# Shaping a nanobody against a carboxymuconolactone decarboxylase-like protein

The site on this bacterial carboxymuconolactone decarboxylase-like domain-containing protein poses a problem of mixed chemistry. Its helices set leucines and aromatic rings beside arginines and glutamates, so a nanobody has to cover greasy surface while finding partners for the charges nearby.

Target sequence: MSDITELHQALLARVFDTNATAPLELRRAAFEDTGLDEPISTLIDTVALRSYRVTDEDISATRAAGLSEDQIFEIVVCAAVGQATRQYTSALEALAAAGERGKP

Starting nanobody: EVQLVESGGGVVQPGRSLRLSCAASGFHFEYIKMHWVRQAPGKGLEWIGNILFNLKPQYNPSLKSLVTISRDDSTNTLYLQMNSLRAEDTAIYYCARDDAFGKEIAYWGKGTLVTVSS

Computed backbone of the complex, before any changes:
């Protein structure tokens, strides 16, 4: 098992910890970047795709929707880890495909 | 190449239990959300459930009490446990996986036939 695989599994265990304040369904939805309603969906999309563009307004809108600061932190981390996982998986598949084309 | 090979189907009497397996290869199984789907004769596809990592599986509400999905990342194997089988559970059972972006089911096995008959 590679060091990267072990680190990734540790990260997943942390973001899906049973002791979190945000509900697991919400954290999973943030990780997958799917099935979220406004304003949470806007925050999570921004975190996943353009994290440097998260604004105070994004945070304030999410607080107004009823999430605590701890819950917001948790789903933001889930969104970031989810996007990193998808990009890593896509890169692994691209490498496998390139190896297939290189074979006789 | 991505390969998904289901096994464990066959003829079984009503009320019995059956466990199906899906052997996966050609991709990093541990990163991929996996699904079970079935198709009864003359019917459309019916989603059974999915499993992402070691999280609690999500199930079709109509089947939740009858099925259990699990995975073993060390052997790249997906499992479907079915209990208290009825004639209406007769179907071809497929394992399937999402695309790399986790947005839609992209790869399917050839299926394994389960026939429940008295």
């Amino acid at each position: 098992m590679s060091d990267i695989t072990e680190l990734h599994q540790a990260l997943l265990a942390r973001v899906f910890d049973t002791n979190a304040t945000a509900p697991l369904e919400l954290r999973r939805a943030a990780f997958e970047d799917t099935g979220l309603d406004e304003p949470i969906s806007t925050l999570i999309d921004t975190v996943a795709l353009r994290s440097y563009r998260v604004t105070d307004e994004d945070i304030s809108a999410t607080r107004a929707a009823g999430l605590s600061e701890d819950q917001i932190f948790e789903i933001v981390v889930c969104a970031a880890v989810g996007q990193a996982t998808r990009q890593y998986t896509s890169a692994l598949e691209a490498l496998a495909a390139a190896g297939e084309r290189g074979k006789p | 190449e991505v390969q998904l090979v289901e096994s464990g189907g066959g003829v079984v009497q009503p009320g019995r239990s059956l466990r199906l397996s899906c052997a996966a290869s050609g991709f990093h199984f541990e990163y991929i959300k996996m699904h079970w789907v079935r198709q009864a004769p003359g019917k459309g596809l019916e989603w059974i459930g999915n499993i992402l990592f070691n999280l609690k599986p999500q199930y079709n509400p109509s089947l939740k009490s009858l099925v259990t999905i699990s995975r073993d990342d060390s052997t790249n194997t997906l499992y479907l446990q079915m209990n208290s089988l009825r004639a209406e559970d007769t179907a071809i059972y497929y394992c399937a996986r999402d695309d790399a972006f986790g947005k839609e089911i992209a790869y399917w096995g050839k299926g394994t036939l389960v026939t429940v008959s008295s």

Every structure and outcome here is computed by a predictive model, and none comes from a binding experiment. Residues are numbered sequentially along each chain, not by an antibody scheme.

In the starting design, CDR1 lies against target H8, Y88 and L92, CDR2 covers target L12, F16, R28 and F31, and CDR3 meets target T89, S90 and E93. Each mutant is made from the running best and compared with it.

## 1. A100Y

Binder A100, in CDR3, sits against target T89, S90 and E93. With tyrosine there, the mutant is predicted to bind more weakly, and the change is dropped. No reliable pose emerges, perhaps because a space suited to a methyl group cannot take a phenol ring.

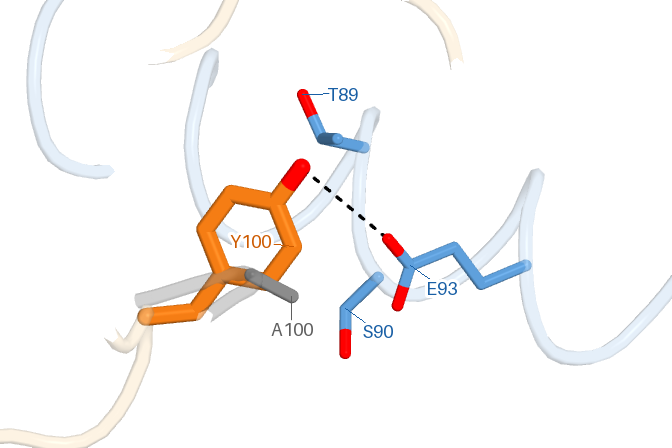
A100Y beside target T89, S90 and E93, with the old side chain in gray, the new one in orange and target residues in blue. Only one of the repeated predictions is pictured each time, with dashes for its possible hydrogen bonds; the text goes by what most predictions agree on, which may be fewer bonds.

## 2. G102L

Leucine replaces binder G102, a CDR3 residue with no consistent target contact. Predicted binding is about the same, so glycine stays. The leucine finds no lasting partner either, which suggests that it points away from the target, although contacts shift around binder Y31, K33 and A100.

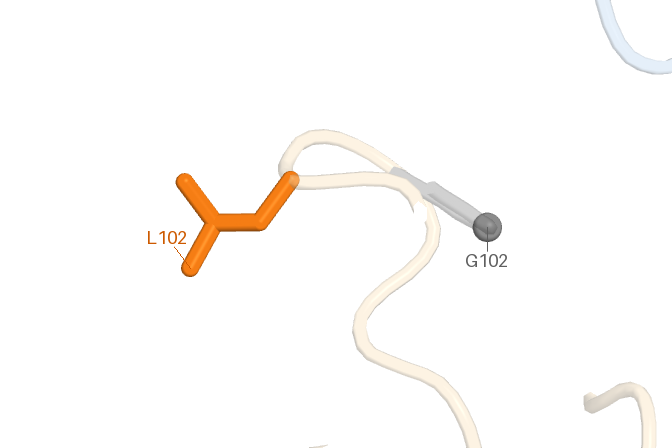
G102L, with the old binder laid onto the new pose and no target residue near enough to draw.

## 3. Y31F

Binder Y31, in CDR1, hydrogen-bonds to target T5 and rests its ring against H8, Y88 and L92. Phenylalanine removes only the hydroxyl. This mutant is predicted to bind more tightly and becomes the running best. The ring keeps its partners while the hydrogen bond disappears, so that bond may not repay the cost of taking the hydroxyl out of water.

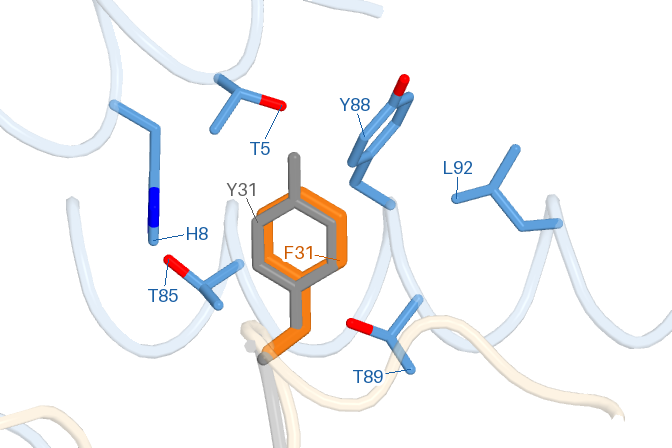
Y31F among target T5, H8, Y88 and L92.

## 4. F53L and F101D

Binder F53, in CDR2, contacts target H8, L12 and F31, while binder F101, in CDR3, touches target S90. They become leucine and aspartate, respectively. The pair is predicted to bind far more weakly and is discarded. The complex has no dependable pose. Lost aromatic surface or a poorly accommodated charge could be responsible, and this mutant cannot separate them.

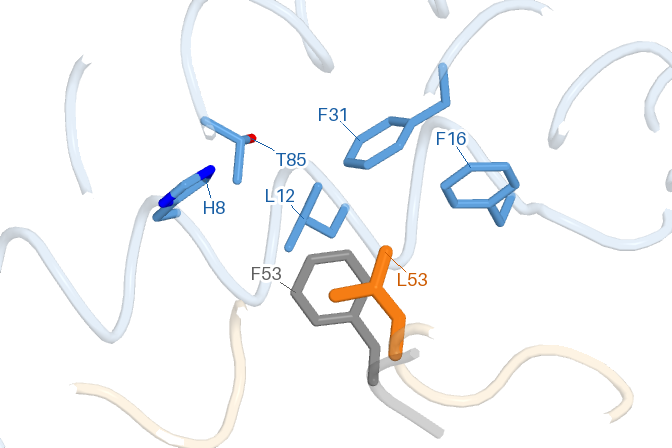
F53L near target H8, L12, F16 and F31.

## 5. L55W and K56D

In CDR2, binder L55 lies against target F16 and R28, and the backbone of binder K56 hydrogen-bonds to that arginine. Changing them to tryptophan and aspartate leaves predicted binding essentially level, and neither is kept. The tryptophan retains leucine's partners and reaches target F31, but the aspartate only grazes target R28. Binder N50 loses its hydrogen bond to that arginine, and binder L52 loses contact with target R28 and F31, so gains and losses may cancel.

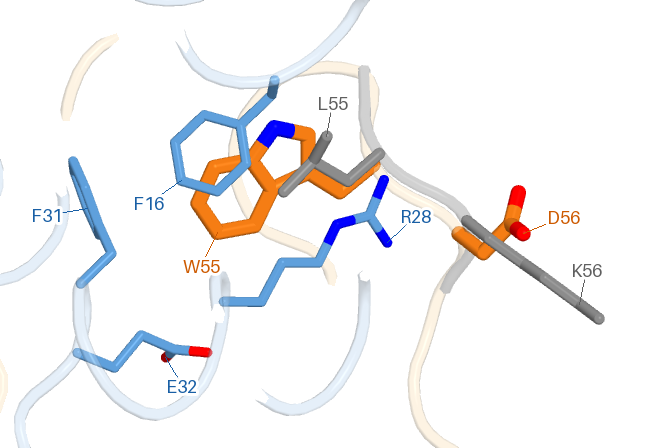
L55W and K56D with target F16, R28, F31 and E32.

## 6. L55M

Methionine offers a flexible, unbranched chain where binder L55 meets target F16 and R28. The mutant is predicted to bind more weakly, so leucine remains. Methionine touches the same residues, while binder K103 now sits near the like charge of target R86. That repulsion, or the cost of ordering a flexible side chain, may account for the loss.

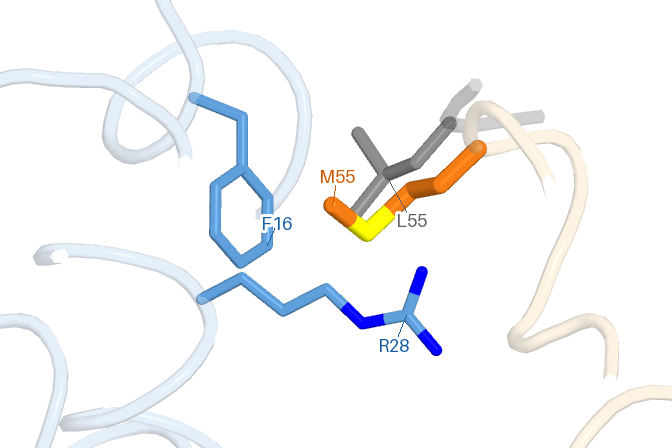
L55M against target F16 and R28.

## 7. F101V

Binder F101, which leans on target S90, is cut down to valine. Predicted affinity hardly moves, and the running best is unchanged. Valine only brushes target R86 and S90, suggesting that the ring's contact with this small polar residue is worth little.

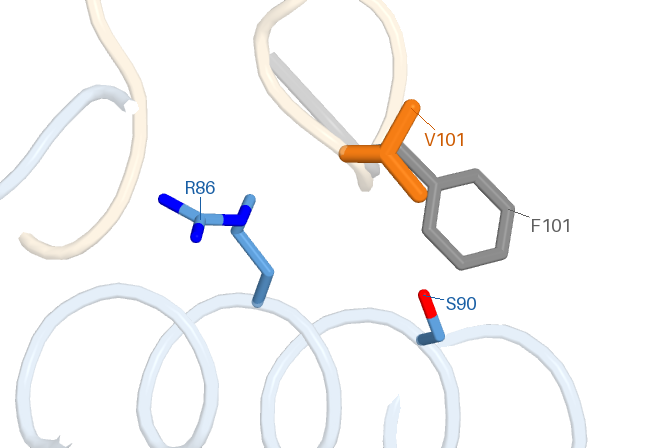
F101V beside target R86 and S90.

## 8. F53I

Isoleucine replaces the ring of binder F53, which nestles among target H8, L12 and F31. On its own, this change yields a nanobody predicted to bind far more weakly, and it is rejected. The binder can no longer be placed with confidence. Since isoleucine is also hydrophobic, the patch probably needs the reach and flat face of phenylalanine.

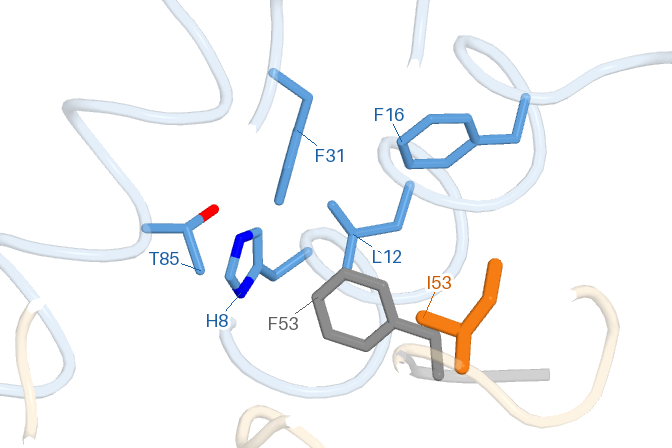
F53I among target H8, L12, F16 and F31.

## 9. E30I

Binder E30, in CDR1, makes only glancing contact with target T5 and is changed to isoleucine. The mutant is predicted to bind about as tightly as before and is not carried forward. Isoleucine meets target Q9. Binder F31 trades target Y88 and L92 for T5, Q9 and L12, and binder F53 leaves target H8, so packing seems to be redistributed without net benefit.

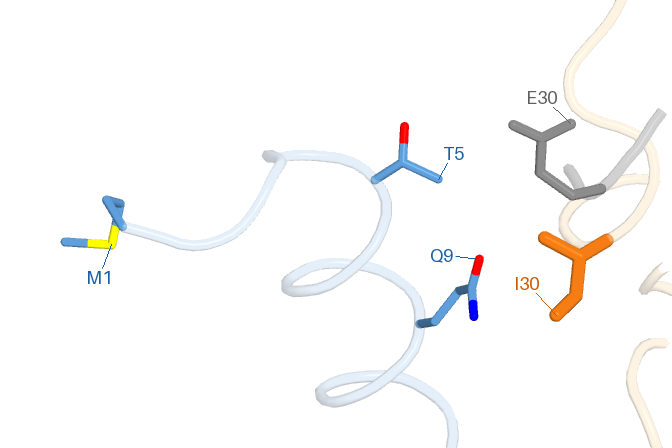
E30I near target M1, T5 and Q9.

## 10. L55F

Phenylalanine takes the place of binder L55 against target F16 and R28. Weaker binding is predicted, and the change is set aside. There is no trustworthy pose to inspect. A rigid ring may fit less well than branched leucine, but bulk alone is an unlikely cause, because tryptophan is tolerated alongside K56D.

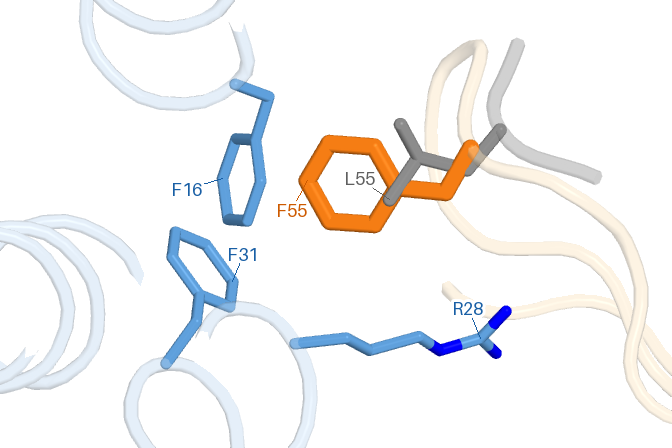
L55F with target F16, R28 and F31.

## 11. F31L and F53H

Binder F31, touching target H8, Y88 and L92, becomes leucine, and binder F53, touching target H8, L12 and F31, becomes histidine. Together they give a mutant predicted to bind much more weakly, and the running best stands. The pose is uncertain. A smaller, polar ring at binder position 53 is a plausible cause given the F53I result, though this pair isolates neither change.

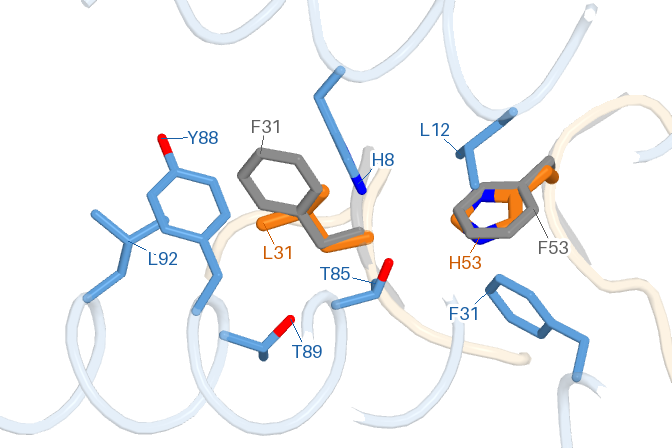
F31L and F53H amid target H8, L12, F31, Y88 and L92.

## 12. L55Y

Binder L55 becomes tyrosine, bringing a ring and a hydroxyl to its contact with target F16 and R28. This mutant is predicted to bind far more weakly, and leucine is retained. No convincing pose is found. The loss is greater than with phenylalanine, which may reflect the added cost of burying a hydroxyl without a partner.

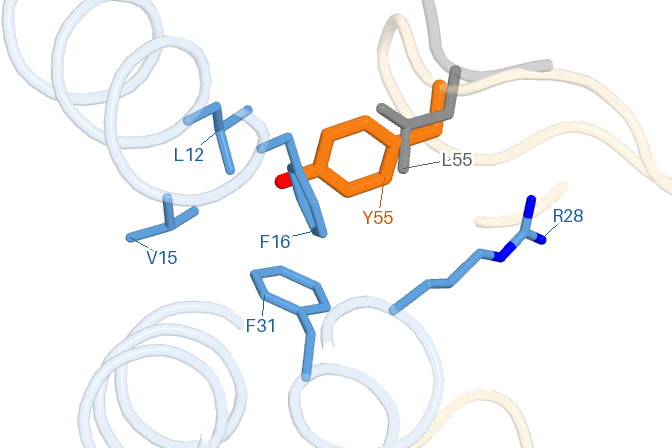
L55Y laid onto the earlier design's pose, near target L12, V15, F16, R28 and F31.

## 13. F53G

Glycine removes the whole side chain that binder F53 presents to target H8, L12 and F31. Predicted binding falls sharply, and the change is dropped. The nanobody has no well-defined placement. Losing the ring probably leaves the hydrophobic patch uncovered, and glycine may also loosen CDR2.

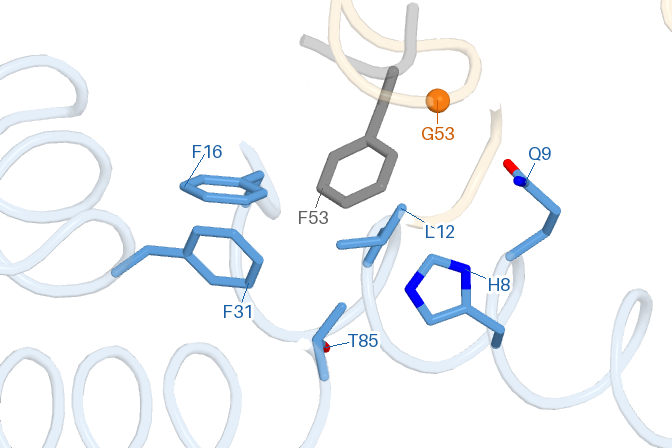
F53G facing target H8, L12, F16 and F31.

## 14. F31S

Small, polar serine replaces binder F31 against target H8, Y88 and L92. The mutant is predicted to bind more weakly and is not kept. Its pose is too uncertain for contacts to be read. As with Y31F, the comparison suggests that this position prefers a nonpolar side chain to one bearing a hydroxyl.

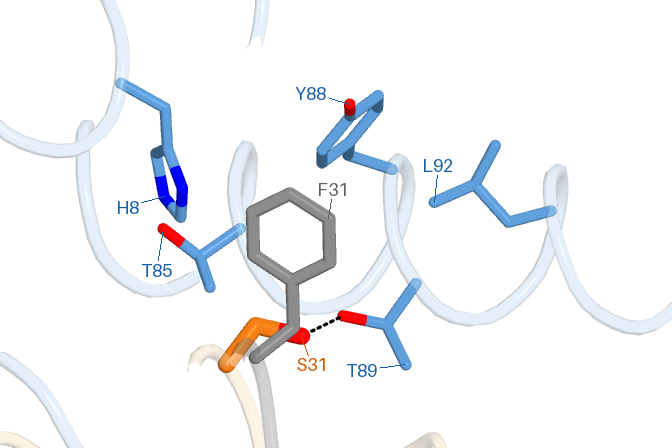
F31S beside target H8, Y88 and L92.

## 15. I32L and K56P

Binder I32, in CDR1, just reaches target T89, and binder K56 holds target R28 through a backbone hydrogen bond. They become leucine and proline. Tighter binding is predicted, and both changes enter the running best.

Leucine now sits firmly against target T89, and proline keeps the backbone bond while adding contact with target L24. Binder F53 loses touch with target H8. Moving the branch point at binder position 32 may improve the fit, and proline may stiffen CDR2 as well as cover nonpolar surface, but neither change can be credited alone.

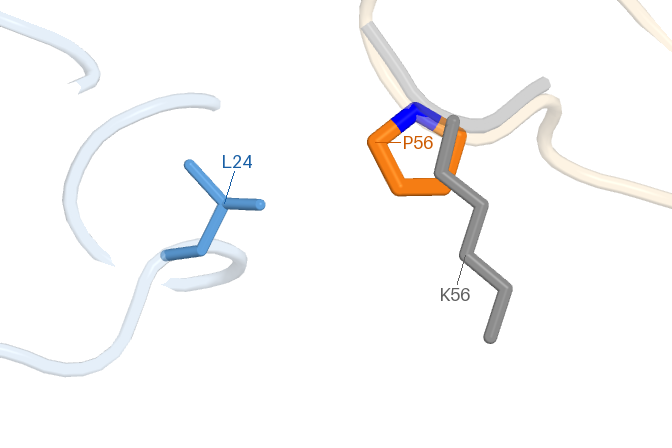
K56P next to target L24.

## 16. F31L

Binder F31 still contacts target H8, Y88 and L92, and here it becomes leucine with binder F53 left intact. The mutant is predicted to bind more tightly and takes over as the running best. Leucine keeps steady contact only with target Y88, so the contacts do not explain the gain. A compact hydrophobe may fit with less strain. The result also points to F53H as the problem in mutant 11, although I32L and K56P make the background different.

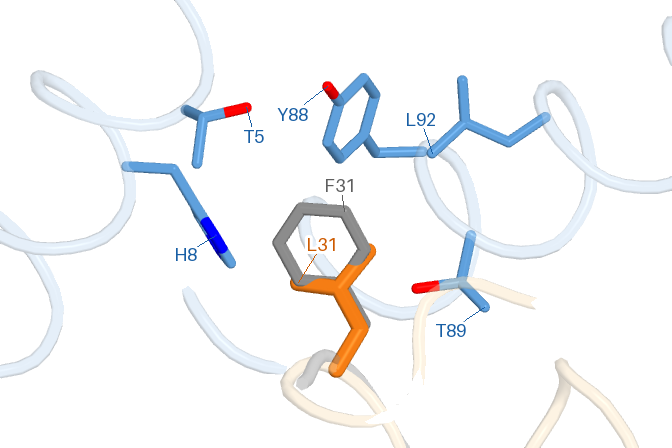
F31L among target H8, Y88, T89 and L92.

## 17. F53L and R97F

Binder F53, now against target L12, F16 and F31, becomes leucine. Binder R97, in CDR3, forms a salt bridge with target E93 and becomes phenylalanine. The combination is predicted to bind far more weakly, and neither change is kept.

Leucine reaches the same target residues as the ring it replaces, but binder F97 has no stable partner and the salt bridge is gone. Binder L32 and A100 lose target T89, and binder F101 loses target S90, while binder L31 gains target H8. The hold on the helix bearing E93 appears to loosen, though poorer packing at binder position 53 could also contribute.

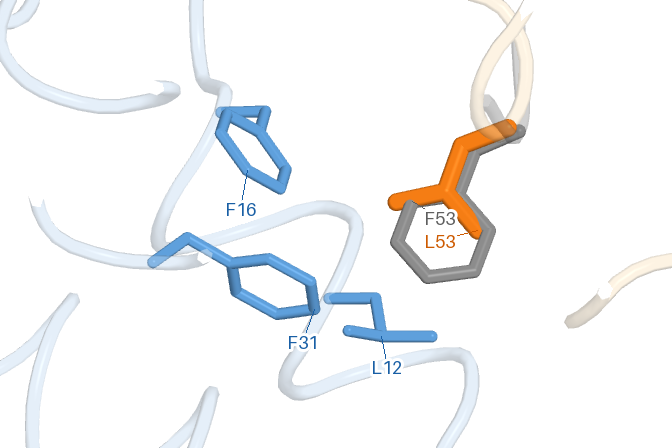
F53L against target L12, F16 and F31.

## What this target wants from a binder

The best design overall is mutant 16, which differs from the start by Y31L, I32L and K56P and is predicted to bind far more tightly, with a confidently modelled interface.

Final nanobody: EVQLVESGGGVVQPGRSLRLSCAASGFHFELLKMHWVRQAPGKGLEWIGNILFNLPPQYNPSLKSLVTISRDDSTNTLYLQMNSLRAEDTAIYYCARDDAFGKEIAYWGKGTLVTVSS

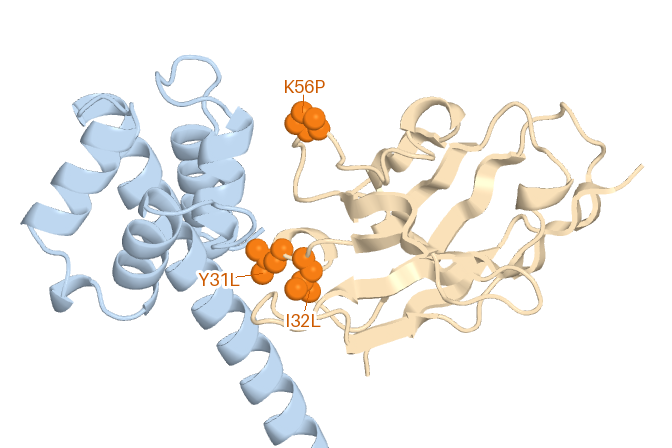
The whole final complex, with the target in pale blue, the binder in pale orange and the side chains that differ from the start as orange spheres.

The predictions favor a hydrophobic core built on CDR2. Binder F53 covers target L12, F16 and F31, and every mutant that replaces it, alone or in a pair, is predicted to bind far more weakly. Leucine suits binder position 55, against target F16 and R28. Methionine, phenylalanine and especially tyrosine are disfavored there, and tryptophan paired with K56D only breaks even.

Around that core, the predictions favor a nonpolar side chain at binder position 31, near target Y88, with leucine ahead of phenylalanine and both tyrosine and serine behind it. They also favor binder L32 and P56 as a pair, meeting target T89 and L24. Alanine is preferred to bulky tyrosine at binder position 100, while the single changes at 30, 101 and 102 make little difference.

The target's charges have polar partners in the favored design. Binder N50, Q58 and the backbone of P56 hydrogen-bond to target R28, and binder K33 and R97 form salt bridges with target E32 and E93, though none of these bonds is tested in isolation. Overall, the predictions favor keeping that network and the ring at binder position 53, adjusting the shape of nonpolar side chains nearby, and avoiding hydroxyl groups at binder positions 31 and 55.